# Tuning an antibody Fv against a Sphingomonas PqqD family protein

The binder covers a surface where helices meet a short stretch of β-strands, mixing hydrophobic side chains with acidic ones. The target is a PqqD family protein from Sphingomonas sp., and the binder is an antibody Fv. All structures here are predicted, and every effect on binding is a computational judgment of the modelled interface, not a measurement.

Target sequence: MPLLGRPGTTREGRNRMLALSSRVVRAHEPLSTEVHGETIMMDSQLGRYVNLDGVATAIWRELAEPIDVATLCDRLQARYAGDSETIRRDVLAFAAQLIENGLVRELD

Starting Fv: VH: EVQLVESGGGLVQPGGSLRLSCAASGFSFGLSSIHWVRQSPGKGLEWVARIRVYDGNTRYADSVKGRFTISADTSKNTAYLQMNSLRAEDTAIYYCSRSTQFASYGLAYWGQGTLVTVSS VL: DIQMTQSPILLSASVGDRVTITCRASQDIGNILAWYQQRTNGSPRLLIYSASTLQSGVPSRFSGSRSGTDFTLTISSLQPEDIADYYCQQRLSSRYTFGAGTKVEIK

Predicted structure:
Amino acid sequence: MPLLGRPGTTREGRNRMLALSSRVVRAHEPLSTEVHGETIMMDSQLGRYVNLDGVATAIWRELAEPIDVATLCDRLQARYAGDSETIRRDVLAFAAQLIENGLVRELD
Amino acid sequence: EVQLVESGGGLVQPGGSLRLSCAASGFSFGLSSIHWVRQSPGKGLEWVARIRVYDGNTRYADSVKGRFTISADTSKNTAYLQMNSLRAEDTAIYYCSRSTQFASYGLAYWGQGTLVTVSS
Amino acid sequence: DIQMTQSPILLSASVGDRVTITCRASQDIGNILAWYQQRTNGSPRLLIYSASTLQSGVPSRFSGSRSGTDFTLTISSLQPEDIADYYCQQRLSSRYTFGAGTKVEIK
Repeated sequence: MPLLGRPGTTREGRNRMLALSSRVVRAHEPLSTEVHGETIMMDSQLGRYVNLDGVATAIWRELAEPIDVATLCDRLQARYAGDSETIRRDVLAFAAQLIENGLVRELD
Repeated sequence: EVQLVESGGGLVQPGGSLRLSCAASGFSFGLSSIHWVRQSPGKGLEWVARIRVYDGNTRYADSVKGRFTISADTSKNTAYLQMNSLRAEDTAIYYCSRSTQFASYGLAYWGQGTLVTVSS
Repeated sequence: DIQMTQSPILLSASVGDRVTITCRASQDIGNILAWYQQRTNGSPRLLIYSASTLQSGVPSRFSGSRSGTDFTLTISSLQPEDIADYYCQQRLSSRYTFGAGTKVEIK
């Protein structure tokens, strides 16, 4: 299965490899609440709860406005301990999951 | 290639102390949450403690609060469970586990466990 | 603290049977519940999260559902490799409470 789809086709985020230069933003504003620094939200598309840990909650706050993945990773590296390459890989994978689940979209 | 490897289990007398280690690799340890879960012989799973490595916040089961301390060292990618004032009922296999990173859905990765025996 | 009441404690069934395990939460936890499998001498394995979503690599014969505070794990056609202990875990509270477990065996 190819990792890339045609630009502007359905499931755009699901058919693309994200890069550090990719710009991402919330696709919509699901009903949510914070419990002990973590986020619980109802994903209306899937009809299920999404539970974000504290770092993901911080990422979700950053995604209120468009941001490239590199800048997001830089902000995380300024706040948290960890190897840059490992953080970038993990954040790219997480952002791809958020796009796949319809919570985040990639800007063209 | 996420790996969690527990060590430090062994035989200890009641009232004694023991320190368990959980060496982690293949993920952003400093952005994660690490749990200890134990299982007494022939019994079910019991959650023991959790540390959010990214902010240092800890939580403990009532059965171990005041006696056990969970900690993390990001320079070594290792979590620890310091167990003091050990009792016979603390005898168990101790598992280190990581929650689903970022999306705290469940304990998706588990080590092999390390046996702690508290006996005279 | 949130208690998880799991039943049955022991379940004996034949290969090919439909198997159902239940957990009841002592209060509303939404769908913030996970199911785990543990084979003899093995570490626990995450099967289902958010009450009904299959973890990657888990066979499709496993499914989960929720009705209020009642949660169900179903194995549609029991296989020999499904002999294991099964645990639910609530993840809403900071105590992450497990159910007592269900042992599934072949009769």

H: and L: mark heavy- and light-chain residues, numbered sequentially along each chain, and unprefixed residues belong to the target. Each mutant is built on and compared with the reference, the best design so far.

## CDR-H3 and the surface around Asp53

We begin with H:Ser104 to Val, replacing a serine that rests against Asp53. The calculation strongly disfavors it. Valine finds no steady contact, and H:Phe102 loses a backbone hydrogen bond to Asp53. A purely nonpolar group may sit poorly beside this carboxylate.

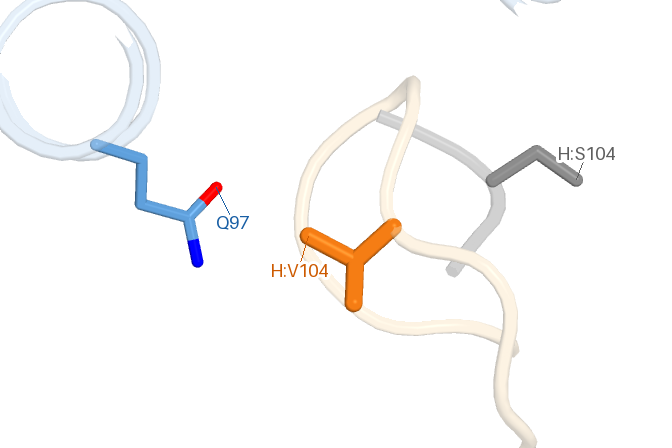
H:Ser104 to Val near Gln97, with the old binder overlaid on the new pose; close-ups show old side chains gray, new ones orange and target residues blue. Only one of the repeated predictions is pictured each time, with dashes for its possible hydrogen bonds; the discussion ignores those that don't recur across predictions.

H:Ser104 to Thr changes the same Asp53 contact. This mutant outperforms in silico and becomes the reference. Threonine touches both Glu38 and Asp53, while H:Tyr105 gains a hydrogen bond to the Asn51 backbone. Since threonine and valine have similar shapes, the hydroxyl probably makes the difference between them.

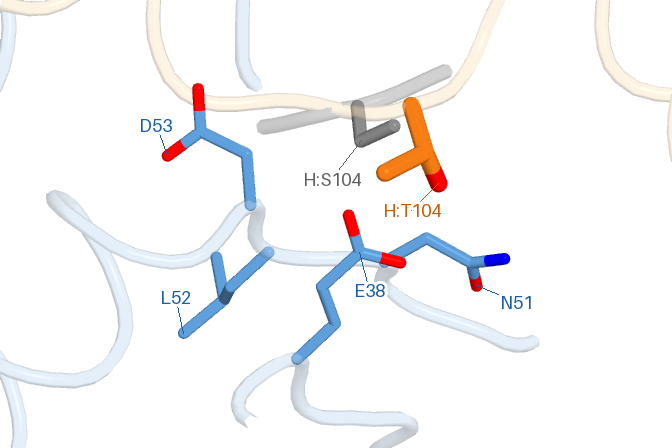
H:Ser104 to Thr with Glu38, Asn51, Leu52 and Asp53.

Next is H:Gln101 to Phe, where the glutamine only grazes Leu4, Asp53 and Asp90. It is predicted to diminish binding. The pose shifts, and the new ring lies on Val55, Ala56, Asp90 and Phe94, a patch H:Phe102 covers in the starting design. H:Phe101 also takes over backbone bonding to Asp53 from its neighbor, so it may merely displace an existing anchor.

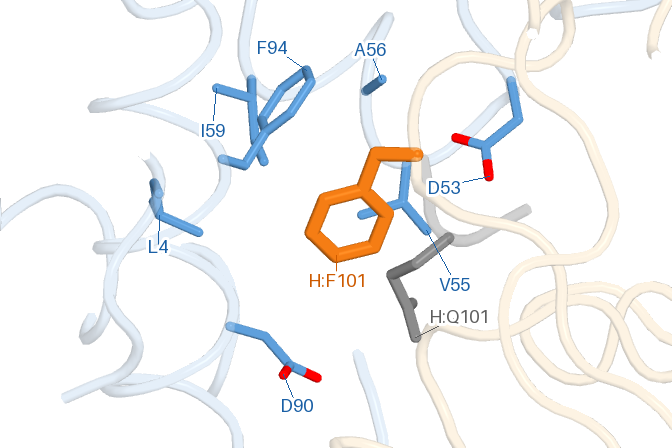
H:Gln101 to Phe with Asp53, Val55, Ala56, Asp90 and Phe94.

H:Ala103 to Leu enlarges a residue that brushes Leu4 and Asn51 through Asp53. The calculation favors it, and it is carried forward. Leucine reaches Leu3, H:Phe102 adds Val91, and H:Thr104 forms a backbone hydrogen bond with Asn51. The extra hydrophobic bulk seems to seat the loop more snugly.

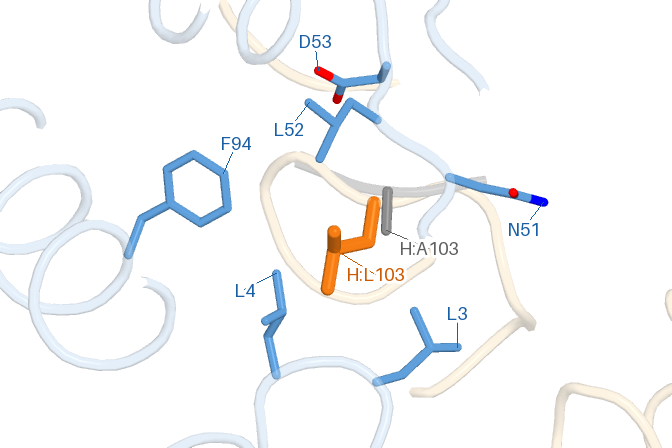
H:Ala103 to Leu with Leu3, Leu4, Asn51, Leu52 and Asp53.

Now H:Gln101 to Phe is paired with L:Ile32 to Phe. In this reference the glutamine leans on Asp90, and the isoleucine has no steady partner. The pair is predicted to boost binding, and both are kept. In a shifted pose, H:Phe101 covers Val55, Ala56, Ile59, Asp90 and Phe94 and bonds to Asp53 through its backbone, while L:Phe32 lies across Tyr49, Val50 and Asn51. The light-chain ring may make the shift worthwhile, but H:Leu103 is also new since H:Phe101 was tried alone, so the credit cannot be assigned.

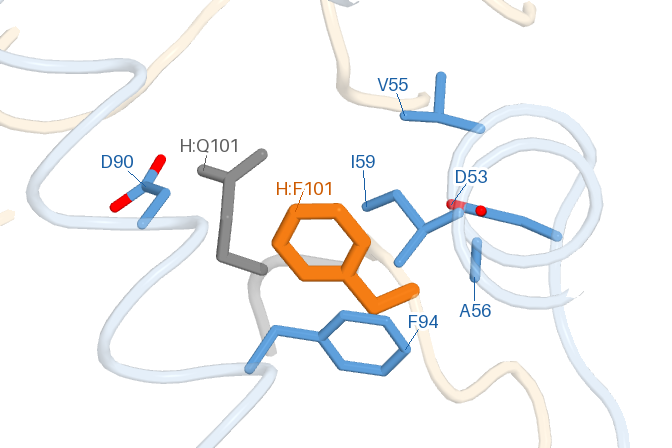
H:Gln101 to Phe with Asp53, Val55, Ile59, Asp90 and Phe94, the old binder overlaid on the new pose.

H:Arg59 to His and H:Phe101 to Lys together replace a noncontacting arginine and the ring on the Val55–Phe94 patch. The mutant underperforms badly in silico. Histidine stays out of contact. Lysine forms a salt bridge with Asp90, but H:Arg98 loses its own, and the pose shifts to put H:Phe102 back on Val55 and Ala56. Trading one salt bridge for another probably cannot repay the lost packing.

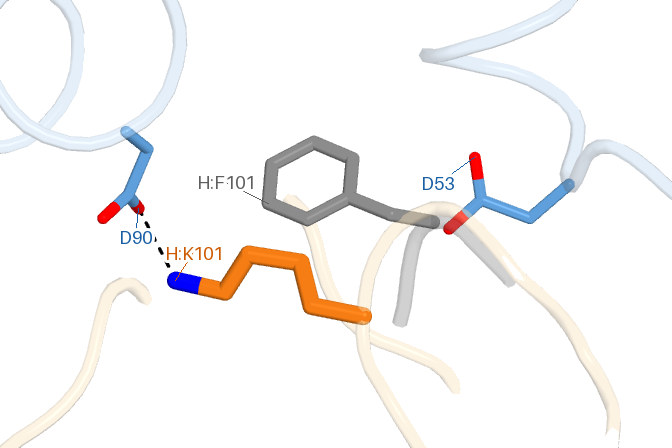
H:Phe101 to Lys with Asp53 and Asp90, the old binder overlaid on the new pose.

## The heavy chain along the helices

H:Tyr54 to Asp comes with H:Arg59 to Gly. The tyrosine lies against Asp53, Gly54, Val55 and Tyr80 and hydrogen-bonds to the Gly54 backbone, while the arginine has no lasting contact. Predicted binding falls sharply, and the model cannot place the Fv reliably. Swapping a ring for a negative charge near Asp53 is a plausible cause, though glycine could also loosen CDR-H2.

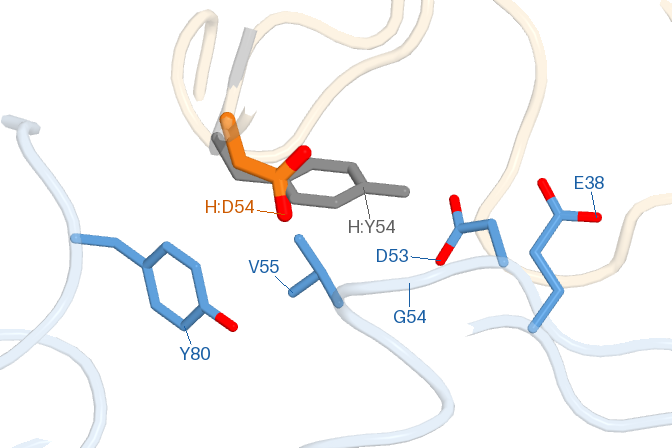
H:Tyr54 to Asp with Asp53, Gly54, Val55 and Tyr80.

H:Leu31 to Val shortens a side chain nestled among Val55, Tyr80 and Ile87. This is disfavored by the calculation. Valine keeps Val55 and Tyr80 but misses Ile87, and new hydrogen bonds from H:Ser28 to the target backbone apparently do not compensate. Leucine's reach seems to matter.

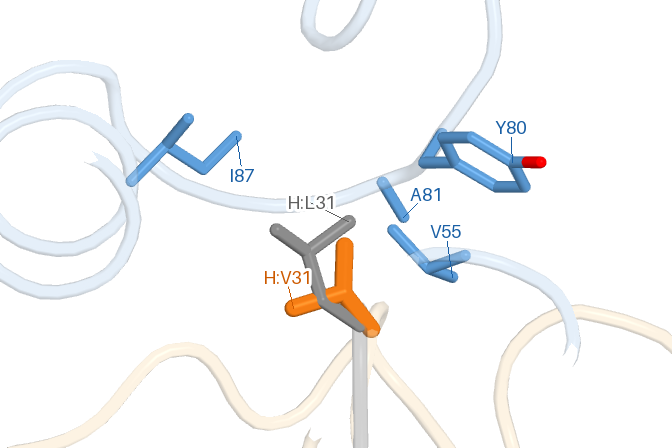
H:Leu31 to Val with Val55, Tyr80, Ala81 and Ile87.

H:Arg98 to Ile and H:Phe101 to Leu alter, respectively, the salt bridge to Asp90 and the ring on the Val55–Phe94 patch. A large drop in binding is predicted. Isoleucine has no steady contact, and leucine touches only Leu3 and Asp90. As the pose shifts, H:Phe102 reclaims the Asp53 hydrogen bonds and H:Ser28 loses its packing. Either substitution could be responsible.

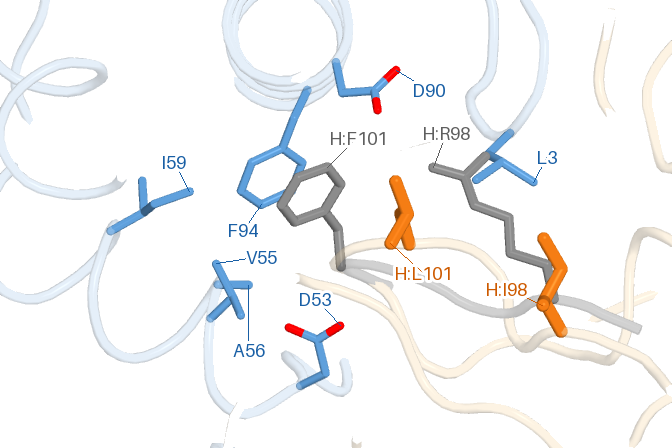
H:Arg98 to Ile and H:Phe101 to Leu with Asp53, Val55, Asp90 and Phe94.

## The Tyr49–Asn51 strand and neighboring loops

The next mutant combines H:Tyr54 to Leu, H:Leu103 to Phe and L:Phe32 to Met. The tyrosine covers Gly54, Val55 and Tyr80, the leucine now sits against Glu38 and Asn51 through Asp53, and the phenylalanine spans Tyr49 through Asn51. The calculation heavily disfavors the combination and yields no trustworthy pose. All three stay hydrophobic or aromatic, which suggests that shape matters too, but no single culprit can be named.

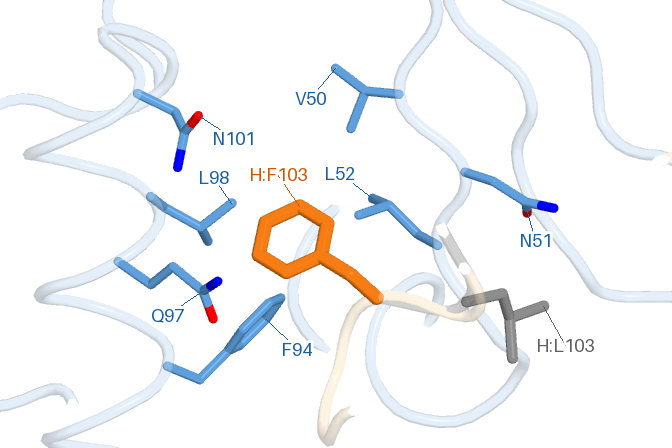
H:Leu103 to Phe with Val50, Asn51, Leu52, Phe94 and Leu98.

H:Thr104 to Ser removes a methyl from a residue now touching Val50 and Asn51. Predicted binding is essentially unchanged, and threonine stays. Serine only skims Asn51, so the methyl's packing appears dispensable in this pose.

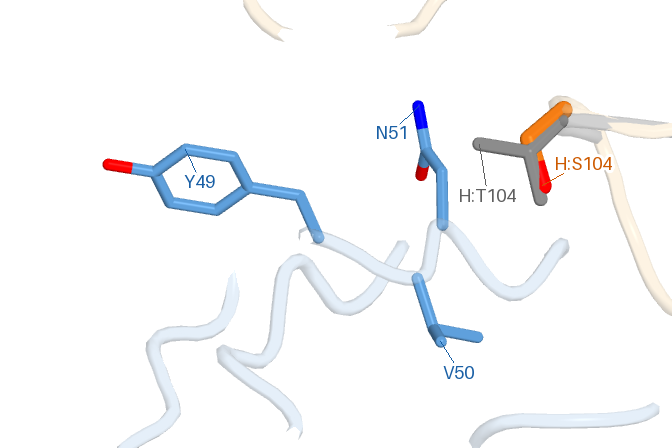
H:Thr104 to Ser with Tyr49, Val50 and Asn51.

H:Leu31 to Thr and L:Phe32 to Trp change the contacts with Val55, Tyr80 and Ile87 on one side and Tyr49 through Asn51 on the other. In silico, this mutant underperforms by a wide margin. Threonine, like valine, falls short of Ile87. Tryptophan touches Ile40 and Asn51 but leaves Tyr49 and Val50, and H:Ser28 loses a hydrogen bond to Asp90. Poorer fit at both sites may contribute.

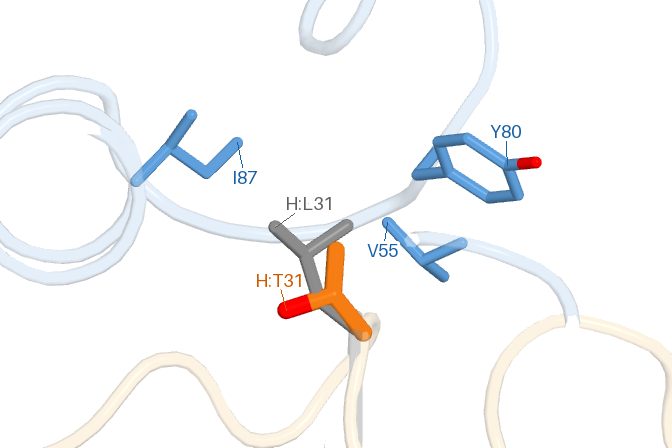
H:Leu31 to Thr with Val55, Tyr80 and Ile87.

H:Ser32 to Gln, H:Asn57 to Asp and L:Gly30 to Leu all replace residues with no steady target contact. The trio is favored by the calculation and becomes the reference. L:Leu30 settles on Tyr49 and L:Phe32 adds Ile40, whereas H:Gln32 just grazes Asp90 and H:Asp57 stays clear. The gain comes despite losing the H:Arg98 salt bridge and some H:Phe101 contacts. Better coverage of the strands is a reasonable explanation, although no substitution is tested alone.

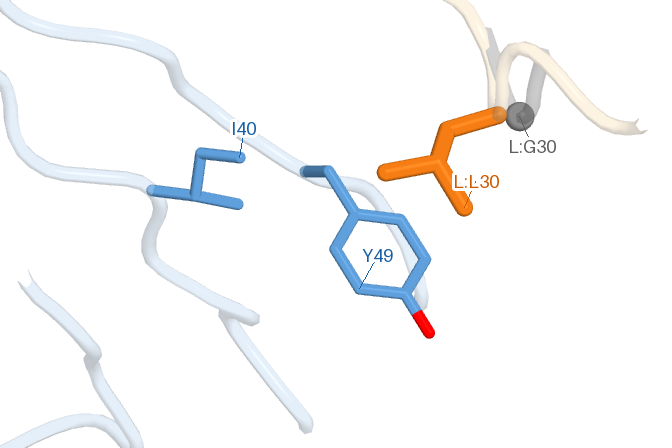
L:Gly30 to Leu with Ile40 and Tyr49.

H:Leu103 to His and L:Phe32 to Leu replace the leucine on Glu38 and Asn51 through Asp53, and the ring on Ile40 and Tyr49 through Asn51. They are predicted to diminish binding greatly. Histidine keeps the backbone hydrogen bond to Asn51 but gives up Glu38 and Leu52, and the light-chain leucine scarcely reaches Tyr49 and Asn51. Thinner packing along the strands is the likely cost.

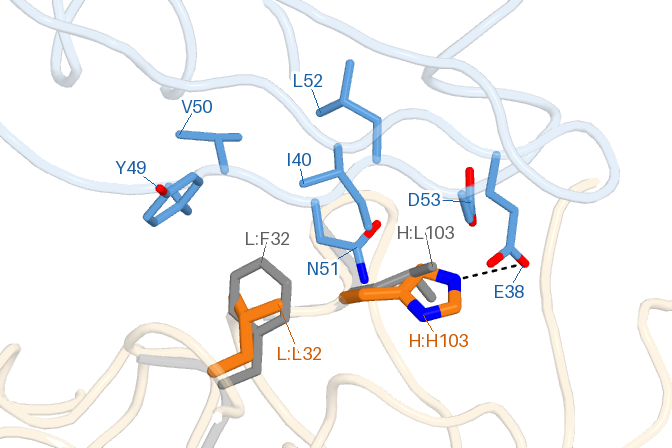
H:Leu103 to His and L:Phe32 to Leu with Glu38, Ile40 and Tyr49 through Asp53.

## The Asp90 helix and the CDR3 loops

H:Ser28 to Asp changes a serine that tucks against Thr86, Ile87 and Asp90 and hydrogen-bonds to Asp90 through both side chain and backbone. The calculation strongly disfavors it, and no dependable pose emerges. A carboxylate here would presumably repel Asp90.

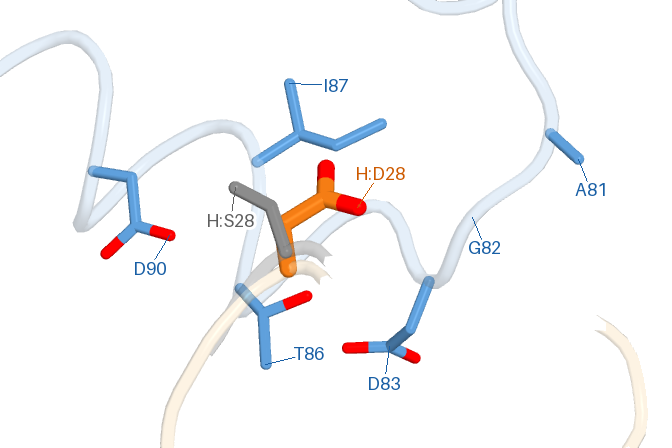
H:Ser28 to Asp with Asp83, Thr86, Ile87 and Asp90, the mutant overlaid on the reference pose.

H:Ser28 to Phe puts a ring in that same spot. It falls far below the reference in silico. The ring touches Ala81, Gly82, Thr86 and Ile87, but the side-chain hydrogen bond to Asp90 is gone. H:Leu31 also leaves Ile87 and H:Thr74 leaves Ala81, suggesting that the bulk crowds out its neighbors.

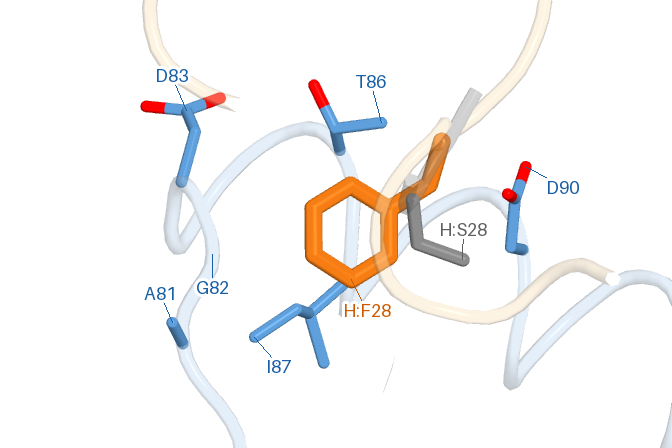
H:Ser28 to Phe with Ala81, Gly82, Thr86, Ile87 and Asp90.

L:Arg95 to Leu alters a CDR-L3 residue with no lasting target contact. The calculation is indifferent, and arginine is retained. Leucine does not engage the target either, which probably explains the flat result.

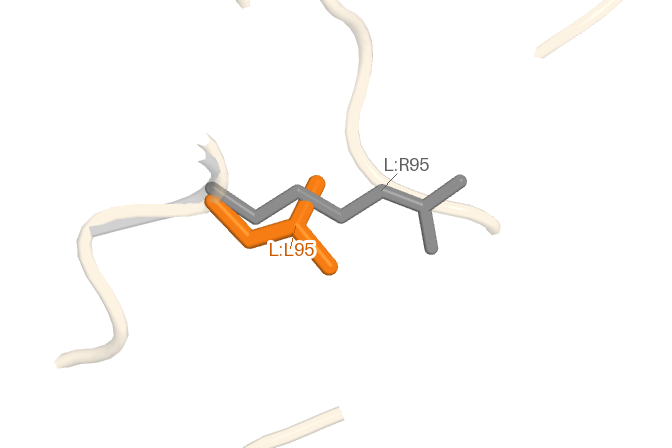
L:Arg95 to Leu, with no target residue close enough to be drawn.

H:Phe101 to Ile replaces the ring on Val55, Ala56, Asp90 and Phe94, whose backbone pairs with Asp53. This substitution is predicted to diminish binding. Isoleucine keeps only Asp90, so a branched aliphatic group seems unable to stand in for the flat ring.

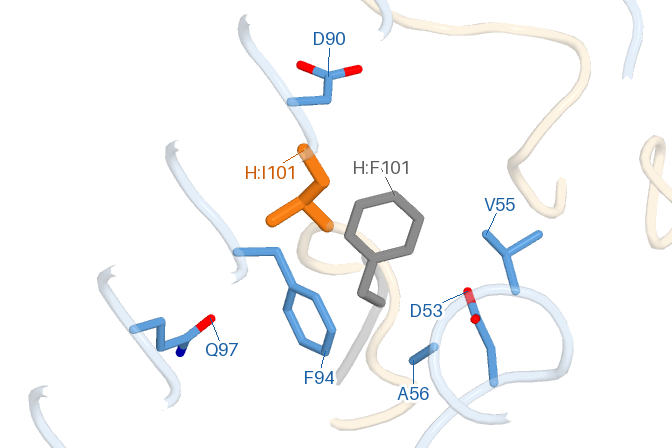
H:Phe101 to Ile with Asp53, Val55, Ala56, Asp90 and Phe94.

## The whole interface

The best design carries H:Gln32, H:Asp57, H:Phe101, H:Leu103, H:Thr104, L:Leu30 and L:Phe32. It far outperforms the starting Fv in silico, and its interface is predicted with confidence.

Final Fv: VH: EVQLVESGGGLVQPGGSLRLSCAASGFSFGLQSIHWVRQSPGKGLEWVARIRVYDGDTRYADSVKGRFTISADTSKNTAYLQMNSLRAEDTAIYYCSRSTFFLTYGLAYWGQGTLVTVSS VL: DIQMTQSPILLSASVGDRVTITCRASQDILNFLAWYQQRTNGSPRLLIYSASTLQSGVPSRFSGSRSGTDFTLTISSLQPEDIADYYCQQRLSSRYTFGAGTKVEIK

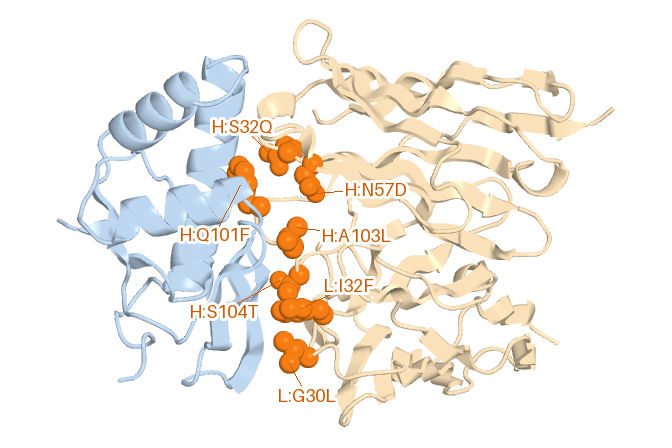
The final complex, with the target pale blue, the binder pale orange and side chains that differ from the start as orange spheres.

On the helices, the predictions favor an aromatic ring over Val55, Ala56 and Phe94, with backbone pairing to Asp53. H:Phe101 supplies both, with H:Phe102 alongside on Val50, Leu52, Phe94 and Leu98, but it is favored only once other substitutions accompany it. H:Leu31 should be long enough to reach Ile87, and H:Ser28 suits Asp90 as a small hydrogen-bond donor.

On the strands, the predictions favor leucine at H:103 and a small hydroxyl-bearing residue at H:104. They also support L:Leu30 and L:Phe32 over Tyr49 and its neighbors, and H:Tyr54 on Gly54, Val55 and Tyr80, though that evidence comes only from combined substitutions.

The calculations argue against acid or bulk at H:28, shorter side chains at H:31, valine at H:104, and replacing the ring at H:101 once the pose is built around it. Salt bridges to Asp90 appear less valuable than well-fitted packing across both helices and strands.